# Reading a nanobody's interface with a RelE/ParE family toxin

The target was a type II toxin-antitoxin system RelE/ParE family toxin from an unclassified Sphingomonas, possibly a single domain of it: MRLLWETKARNELRAILDYIGDRNVSAAARMEDAIFGTVEMVLRNPFMYRPGRVRGTREAVAHPNYVIVYKADDDTVTILAVLHARQRYP

The starting binder was a 112-residue nanobody (VHH): EVQLVESGGGLVQAGGSLRLSCVASGIPLGSLKPAWYRQPPGNERDWVATIGSGSRYYADSVKGRFTVSRDNAKNTLYLQMNSLEPEDTATYYCWDFKLNIWGQGTLVTVSS

Here is the predicted structure of the unmutated complex.
């Protein structure tokens, strides 16, 4: 299973982890592990998670405050966004 | 200038082992979020392993056989590859999530 990150999603995750890390390095490390752990679970079962707000996408809740938006096909998972759980999207 | 340089690839028979290295220069490895990818011949790059702060994450195809680790004192990320199979034949790349930079890759060939 191939894993791709759109530039937007990578930038969003980087910004989230930098924000948390500036205040609490241990909390940023735990959030990082939660997000990447959820990505691993998506790779193992990409169709287990709920449909996203945009057609063809799905959402995985990585943490009560953060949601991963992705798409998947037969051989690829593409991470489209990493958003705060109350953040509006598209 | 920040660079990632992979080494340790080569020819090995099925069932064998190799350890790959990725040396970071220009920045401490501890400030990066590195991962291993591989590109099989004629295919796109596939994720292999990511090292987190307290956890390590692996593609299903390598779980139990490959181990990612790092040595911050040597500024080096490692991939220990055991029980190699012909399907593991690929160019292996070190990648950093934060800077979105790639190494040049190291070729691993597993013969049957």
């Amino acid at each position: 299973m191939r894993l791709l990150w759109e530039t937007k999603a990578r930038n969003e995750l980087r910004a989230i982890l930098d924000y948390i890390g500036d205040r609490n390095v241990s909390a940023a490390a735990r959030m990082e592990d939660a997000i990447f752990g959820t990505v691993e679970m998506v790779l193992r079962n990409p169709f287990m998670y709920r449909p996203g707000r945009v057609r063809g996408t799905r959402e995985a809740v990585a943490h009560p405050n953060y949601v991963i938006v992705y798409k998947a096909d037969d051989d690829t998972v593409t991470i489209l966004a990493v958003l705060h759980a109350r953040q509006r999207y598209p | 200038e920040v660079q990632l340089v992979e080494s340790g690839g080569g020819l090995v028979q099925a069932g064998g082992s190799l350890r790959l290295s990725c040396v970071a220069s220009g920045i401490p490895l501890g400030s990066l979020k590195p991962a291993w990818y591989r590109q099989p011949p004629g295919n796109e790059r596939d994720w292999v392993a990511t090292i987190g702060s307290g956890s390590r994450y692996y593609a299903d195809s390598v779980k139990g056989r490959f181990t990612v680790s790092r040595d911050n004192a040597k500024n080096t990320l490692y991939l220990q590859m055991n029980s190699l199979e012909p399907e593991d034949t690929a160019t292996y790349y070190c990648w950093d999530f934060k800077l979105n930079i790639w190494g040049q890759g190291t070729l691993v060939t597993v013969s049957s």

The site spanned two helical stretches of the target, from Arg10 to Leu17 and from Ala29 to Arg44, along with Met1 and the strand after it. It mixed charged side chains with hydrophobic ones such as Trp5, Leu13 and Phe36. Numbering runs sequentially along each chain and follows no antibody scheme.

All structures and binding outcomes here were computed from models of the complex, and none was measured. A script chose the mutations, making each variant from the best design so far. At first that was the starting nanobody, which could not be placed on the target with confidence.

## The CDR3 and CDR2 loops

F97D, in the binder's CDR3, was predicted to bind more weakly than the start. It traded an aromatic ring for a small acid, but neither version had a reliable position on the target, so contacts could not explain the difference.

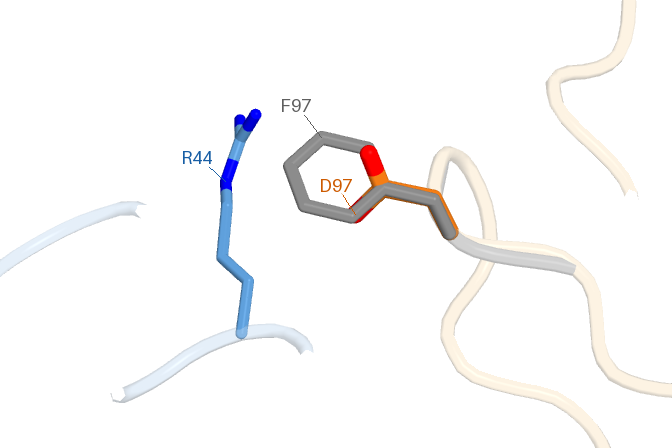
F97D near target Arg44, with the old binder laid onto the new pose, the old side chain in gray, the new one in orange and target residues in blue. Each close-up shows one of several predicted models, with close polar atoms joined by dashes; the text follows the consensus of the predictions, so the two can differ.

G54R/F97L underperformed the start in silico. A flexible CDR2 glycine became a long, positive arginine, while position 97 stayed hydrophobic. The binding geometry remained uncertain, and the two effects could not be separated.

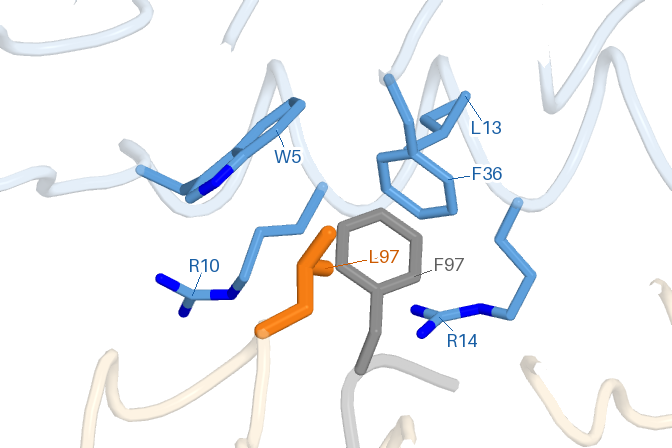
F97L with target Trp5, Arg10, Leu13, Arg14 and Phe36.

Y58R, in CDR2, was computed to be unfavorable. Swapping a ring for a positive charge still gave no trustworthy complex from which to read a cause. The starting sequence remained the best design so far.

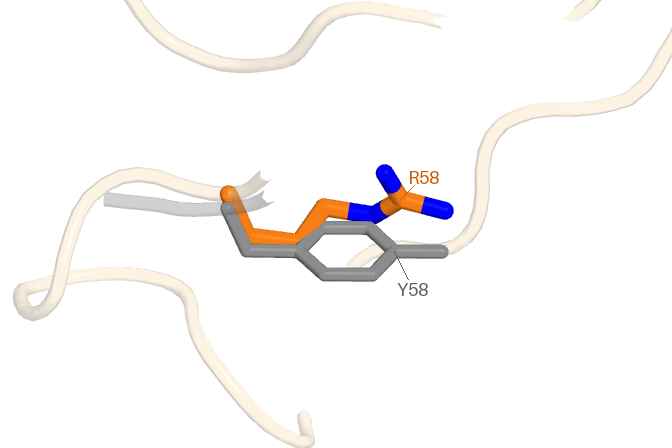
Y58R, with no target residue close enough to be drawn.

## CDR2 and the helix around target Phe36

Y57F was predicted to bind far more tightly and became the best design so far. With just a hydroxyl removed, the nanobody settled into a well-defined position, its Phe57 lying against target Asp33, Phe36, Gly37 and Glu40. Glycine has no side chain, so Gly37 plausibly left a shallow hollow for a flat ring. Tyrosine's hydroxyl may have been too bulky or too polar to bury there.

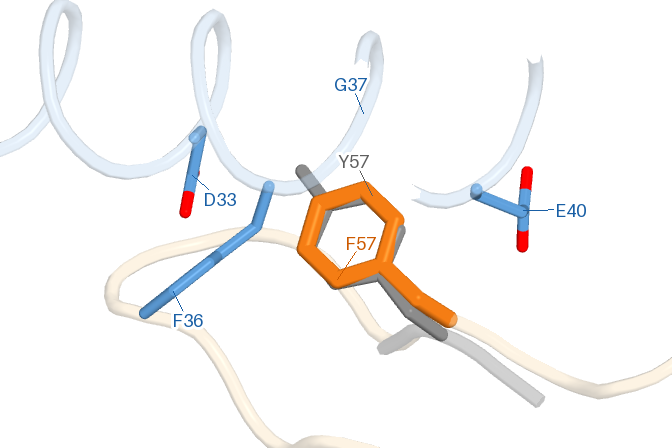
Y57F with target Asp33, Phe36, Gly37 and Glu40.

With F57R/Y58L, the modelled interface deteriorated sharply. Before the change, binder Phe57 had covered the patch around target Gly37, and Tyr58 had made a backbone hydrogen bond to target Glu40. Afterward the complex was no longer well defined. Arginine might seem a natural partner for the nearby acids, but this pair of mutations was no substitute for the two rings.

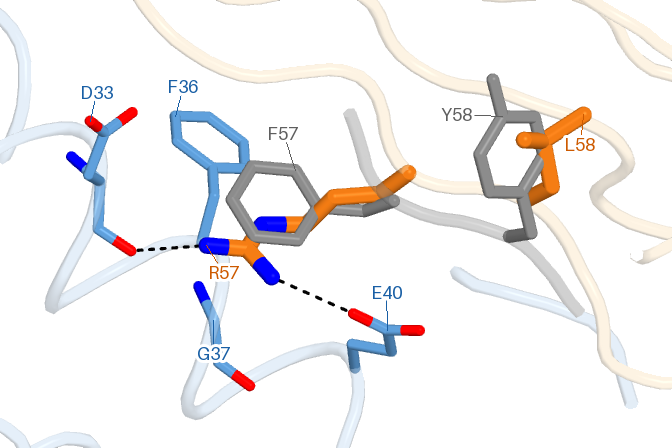
F57R/Y58L with target Asp33, Phe36, Gly37 and Glu40.

F57I was expected to hurt badly. The model could no longer place the binder reliably, even though the position was still hydrophobic. Shape therefore seemed to matter too, since a branched isoleucine cannot lie against a helix as a flat ring does.

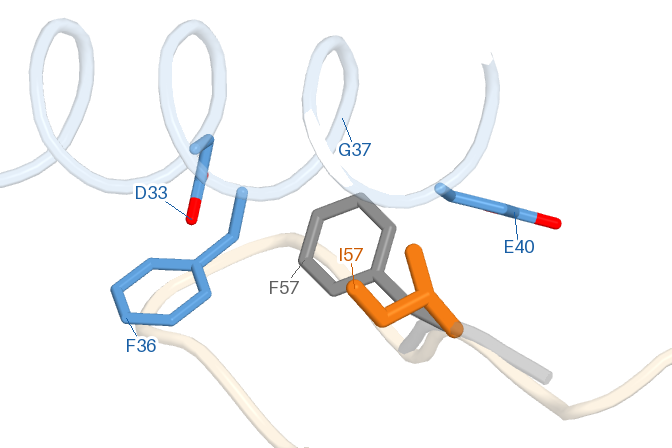
F57I with target Asp33, Phe36, Gly37 and Glu40.

F57Y/F97L was predicted to bind far more weakly. It restored the hydroxyl at binder position 57 and removed the Phe97 ring, which had rested against target Trp5, Arg10 and Leu13. The placement became uncertain again. Tyr57 was the likelier culprit, given the effect of Y57F, though this variant did not isolate it.

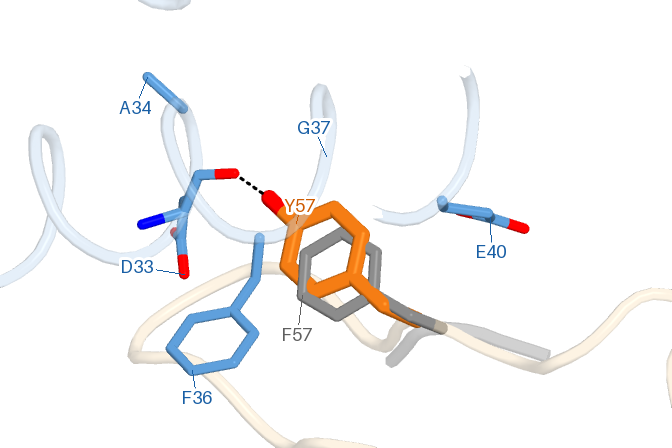
F57Y with target Asp33, Ala34, Phe36, Gly37 and Glu40.

## CDR3 and the helix around target Leu13

F97K was computed to be highly unfavorable. Binder Phe97 had touched target Trp5, Leu13 and Arg10, whereas the lysine variant had no dependable docking position. A positive charge was probably a poor match for a largely hydrophobic patch bordered by arginine.

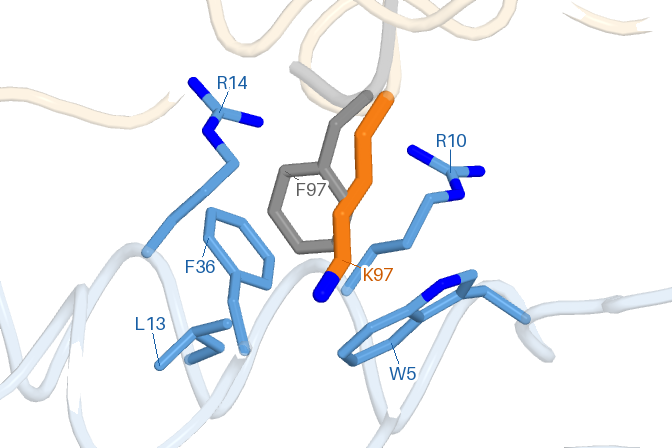
F97K laid onto the earlier design's pose, with target Trp5, Arg10, Leu13, Arg14 and Phe36.

F97P also underperformed by a wide margin in silico, leaving the arrangement of the two proteins unresolved. Proline is nonpolar, but it may have been too short to reach target Trp5 and Leu13 as phenylalanine had. Its rigid backbone could also have reshaped CDR3.

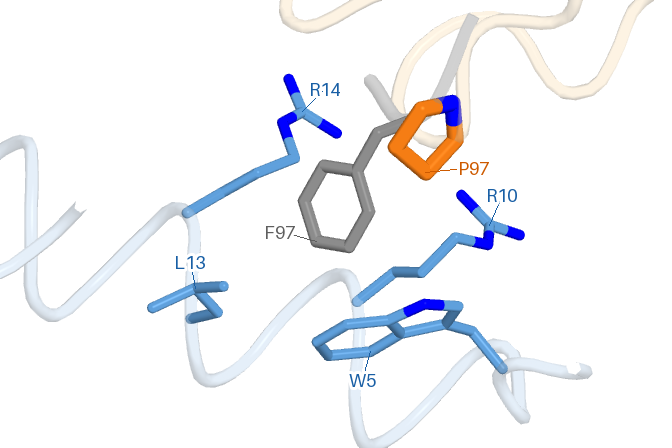
F97P laid onto the earlier design's pose, with target Trp5, Arg10, Leu13 and Arg14.

S55K/F97E was expected to hurt considerably. Binder Ser55 had made a backbone hydrogen bond to target Asp33, and Phe97 had sat beside target Arg10. Each new charge was opposite to that neighbor's, yet no credible complex emerged. Losing the hydrophobic side chain at 97 may have been enough, although the lysine could have contributed. The Y57F design stayed in front.

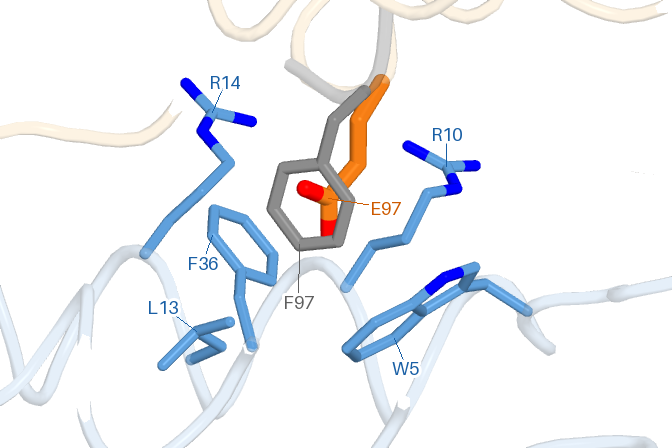
F97E laid onto the earlier design's pose, with target Trp5, Arg10, Leu13, Arg14 and Phe36.

With K98W, the modelled interface improved. Binder Lys98 had touched only target Arg14, a residue of like charge. Trp98 kept that contact and extended across target Leu13 and Leu17, while binder Phe97 gained a contact with target Phe36. The broad indole likely helped by covering hydrophobic surface that lysine had left open. The mutation joined Y57F in the best design so far.

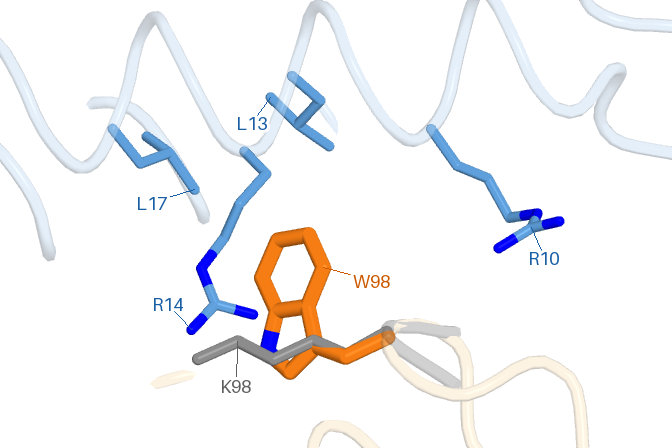
K98W with target Arg10, Leu13, Arg14 and Leu17.

F97L, now tested alone, was predicted to bind more tightly and was carried forward. Like the phenylalanine, binder Leu97 touched target Trp5, Arg10 and Phe36 and made a backbone hydrogen bond to Arg10. It gave up target Leu13, which Trp98 already covered, and binder Trp95 newly met target Trp5. The smaller side chain may have let its bulky neighbors fit better. The earlier variants containing F97L had all carried another mutation and lacked both Phe57 and Trp98, so they had said little about leucine itself.

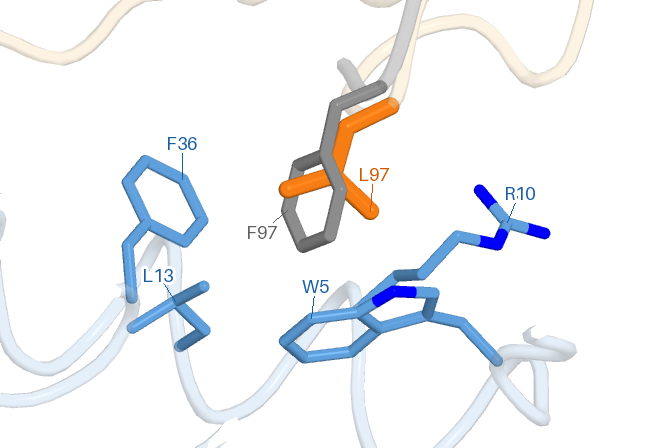
F97L with target Trp5, Arg10, Leu13 and Phe36.

L97R was computed to be strongly unfavorable. The well-defined complex, with binder Leu97 tucked against target Trp5 and Phe36, gave way to an uncertain one. As with lysine, the likely problem was a positive charge pushed into a hydrophobic patch beside target Arg10.

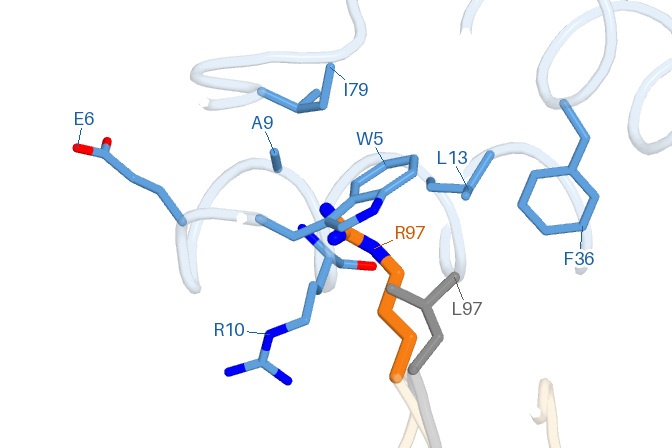
L97R laid onto the earlier design's pose, with target residues including Trp5, Arg10, Leu13 and Phe36.

## Around target Glu32 and the two arginines

K33L, in CDR1, was predicted to bind much more weakly. Binder Lys33 had lain against target Phe36 and Glu32, forming a salt bridge with the latter, and without it the nanobody had no clear position. Lysine probably suited this spot by offering both a hydrocarbon stem and a charged tip. Leucine could supply only the hydrocarbon.

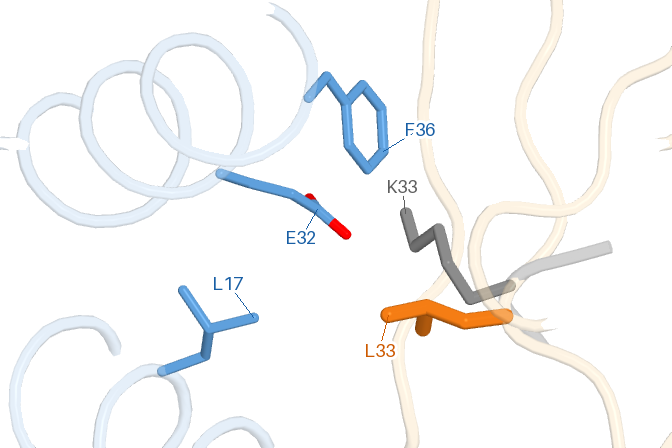
K33L with target Leu17, Glu32 and Phe36.

S53A/N100D outperformed its parent in silico and became the best design so far. In CDR2, Ala53 lost serine's side-chain hydrogen bond to target Glu32 but kept the contact with Ala29 and the backbone hydrogen bonds to Glu32 and Asp33. Binder Ser55 also gained a hydrogen bond to target Asp33. In CDR3, Asp100 touched target Arg10 as asparagine had, and added a salt bridge. That pairing was a plausible source of the gain, but neither mutation was tested alone.

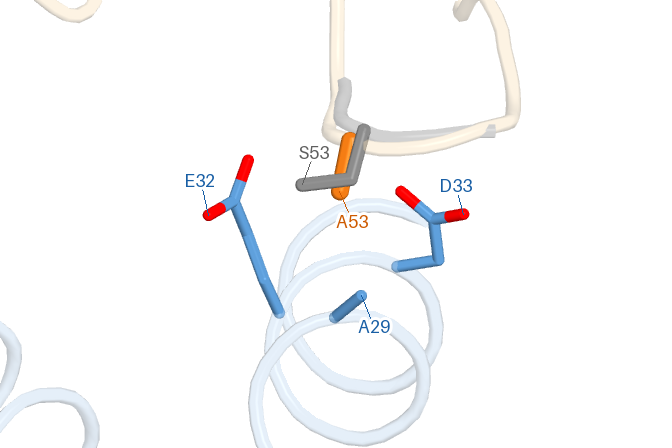
S53A with target Ala29, Glu32 and Asp33.

With A53L/W98D, the modelled interface deteriorated severely. Binder Asp98 formed a salt bridge with target Arg14, and its backbone hydrogen bond moved there from Arg10, but tryptophan's contacts with Leu13 and Leu17 vanished. The bulkier binder Leu53 pressed against target Glu32 and lost the backbone hydrogen bond to Asp33.

Elsewhere, binder Leu97 reached target Leu13, but binder Lys33 lost its salt bridge to target Glu32 and binder Trp95 left target Arg10. The new charge pair evidently did not offset these losses, though the blame could not be divided between the mutations.

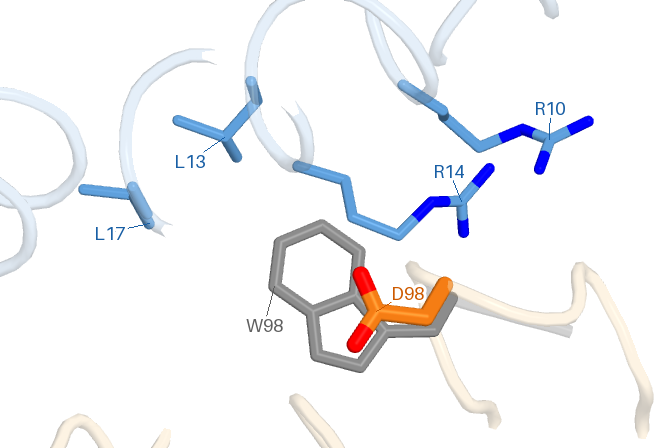
W98D with target Arg10, Leu13, Arg14 and Leu17.

## The whole interface

The best design overall carried S53A/Y57F/F97L/K98W/N100D and was predicted to bind far more tightly than the start, in a confidently modelled complex: EVQLVESGGGLVQAGGSLRLSCVASGIPLGSLKPAWYRQPPGNERDWVATIGAGSRFYADSVKGRFTVSRDNAKNTLYLQMNSLEPEDTATYYCWDLWLDIWGQGTLVTVSS

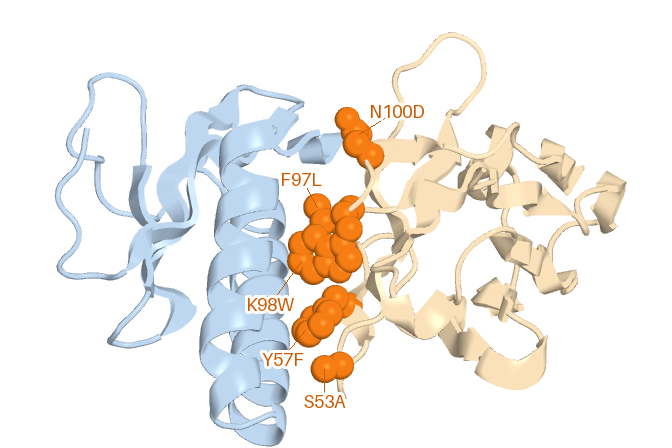
The final complex, with the target in pale blue, the binder in pale orange and side chains that differ from the start as orange spheres.

The binder's framework took part too, although no variant tested it. Tyr37, Asp46 and Trp47 hydrogen-bonded to the target's backbone at Met1 or Leu3, while Glu44 and Asp60 formed salt bridges with target Arg2 and Arg44, respectively. Binder Lys63 sat near target Arg44 despite their like charges.

For this target, the predictions favored a hydrophobic center edged with complementary charges. They called for phenylalanine at binder position 57, over target Gly37 and Phe36, and a substantial hydrophobic side chain at 97, against target Trp5 and Phe36. Leucine did best there once tryptophan at 98 covered target Leu13 and Leu17. At the edges, they favored lysine at binder position 33 for target Glu32 and, as a jointly tested pair, a small alanine at 53 with aspartate at 100 facing target Arg10.

The models argued against tyrosine or isoleucine at 57, a charge or proline at 97, and an uncharged leucine at 33. Nor did they favor giving up hydrophobic contact for a possible salt bridge: every variant that replaced a central hydrophobic residue with a charged one was predicted to bind more weakly.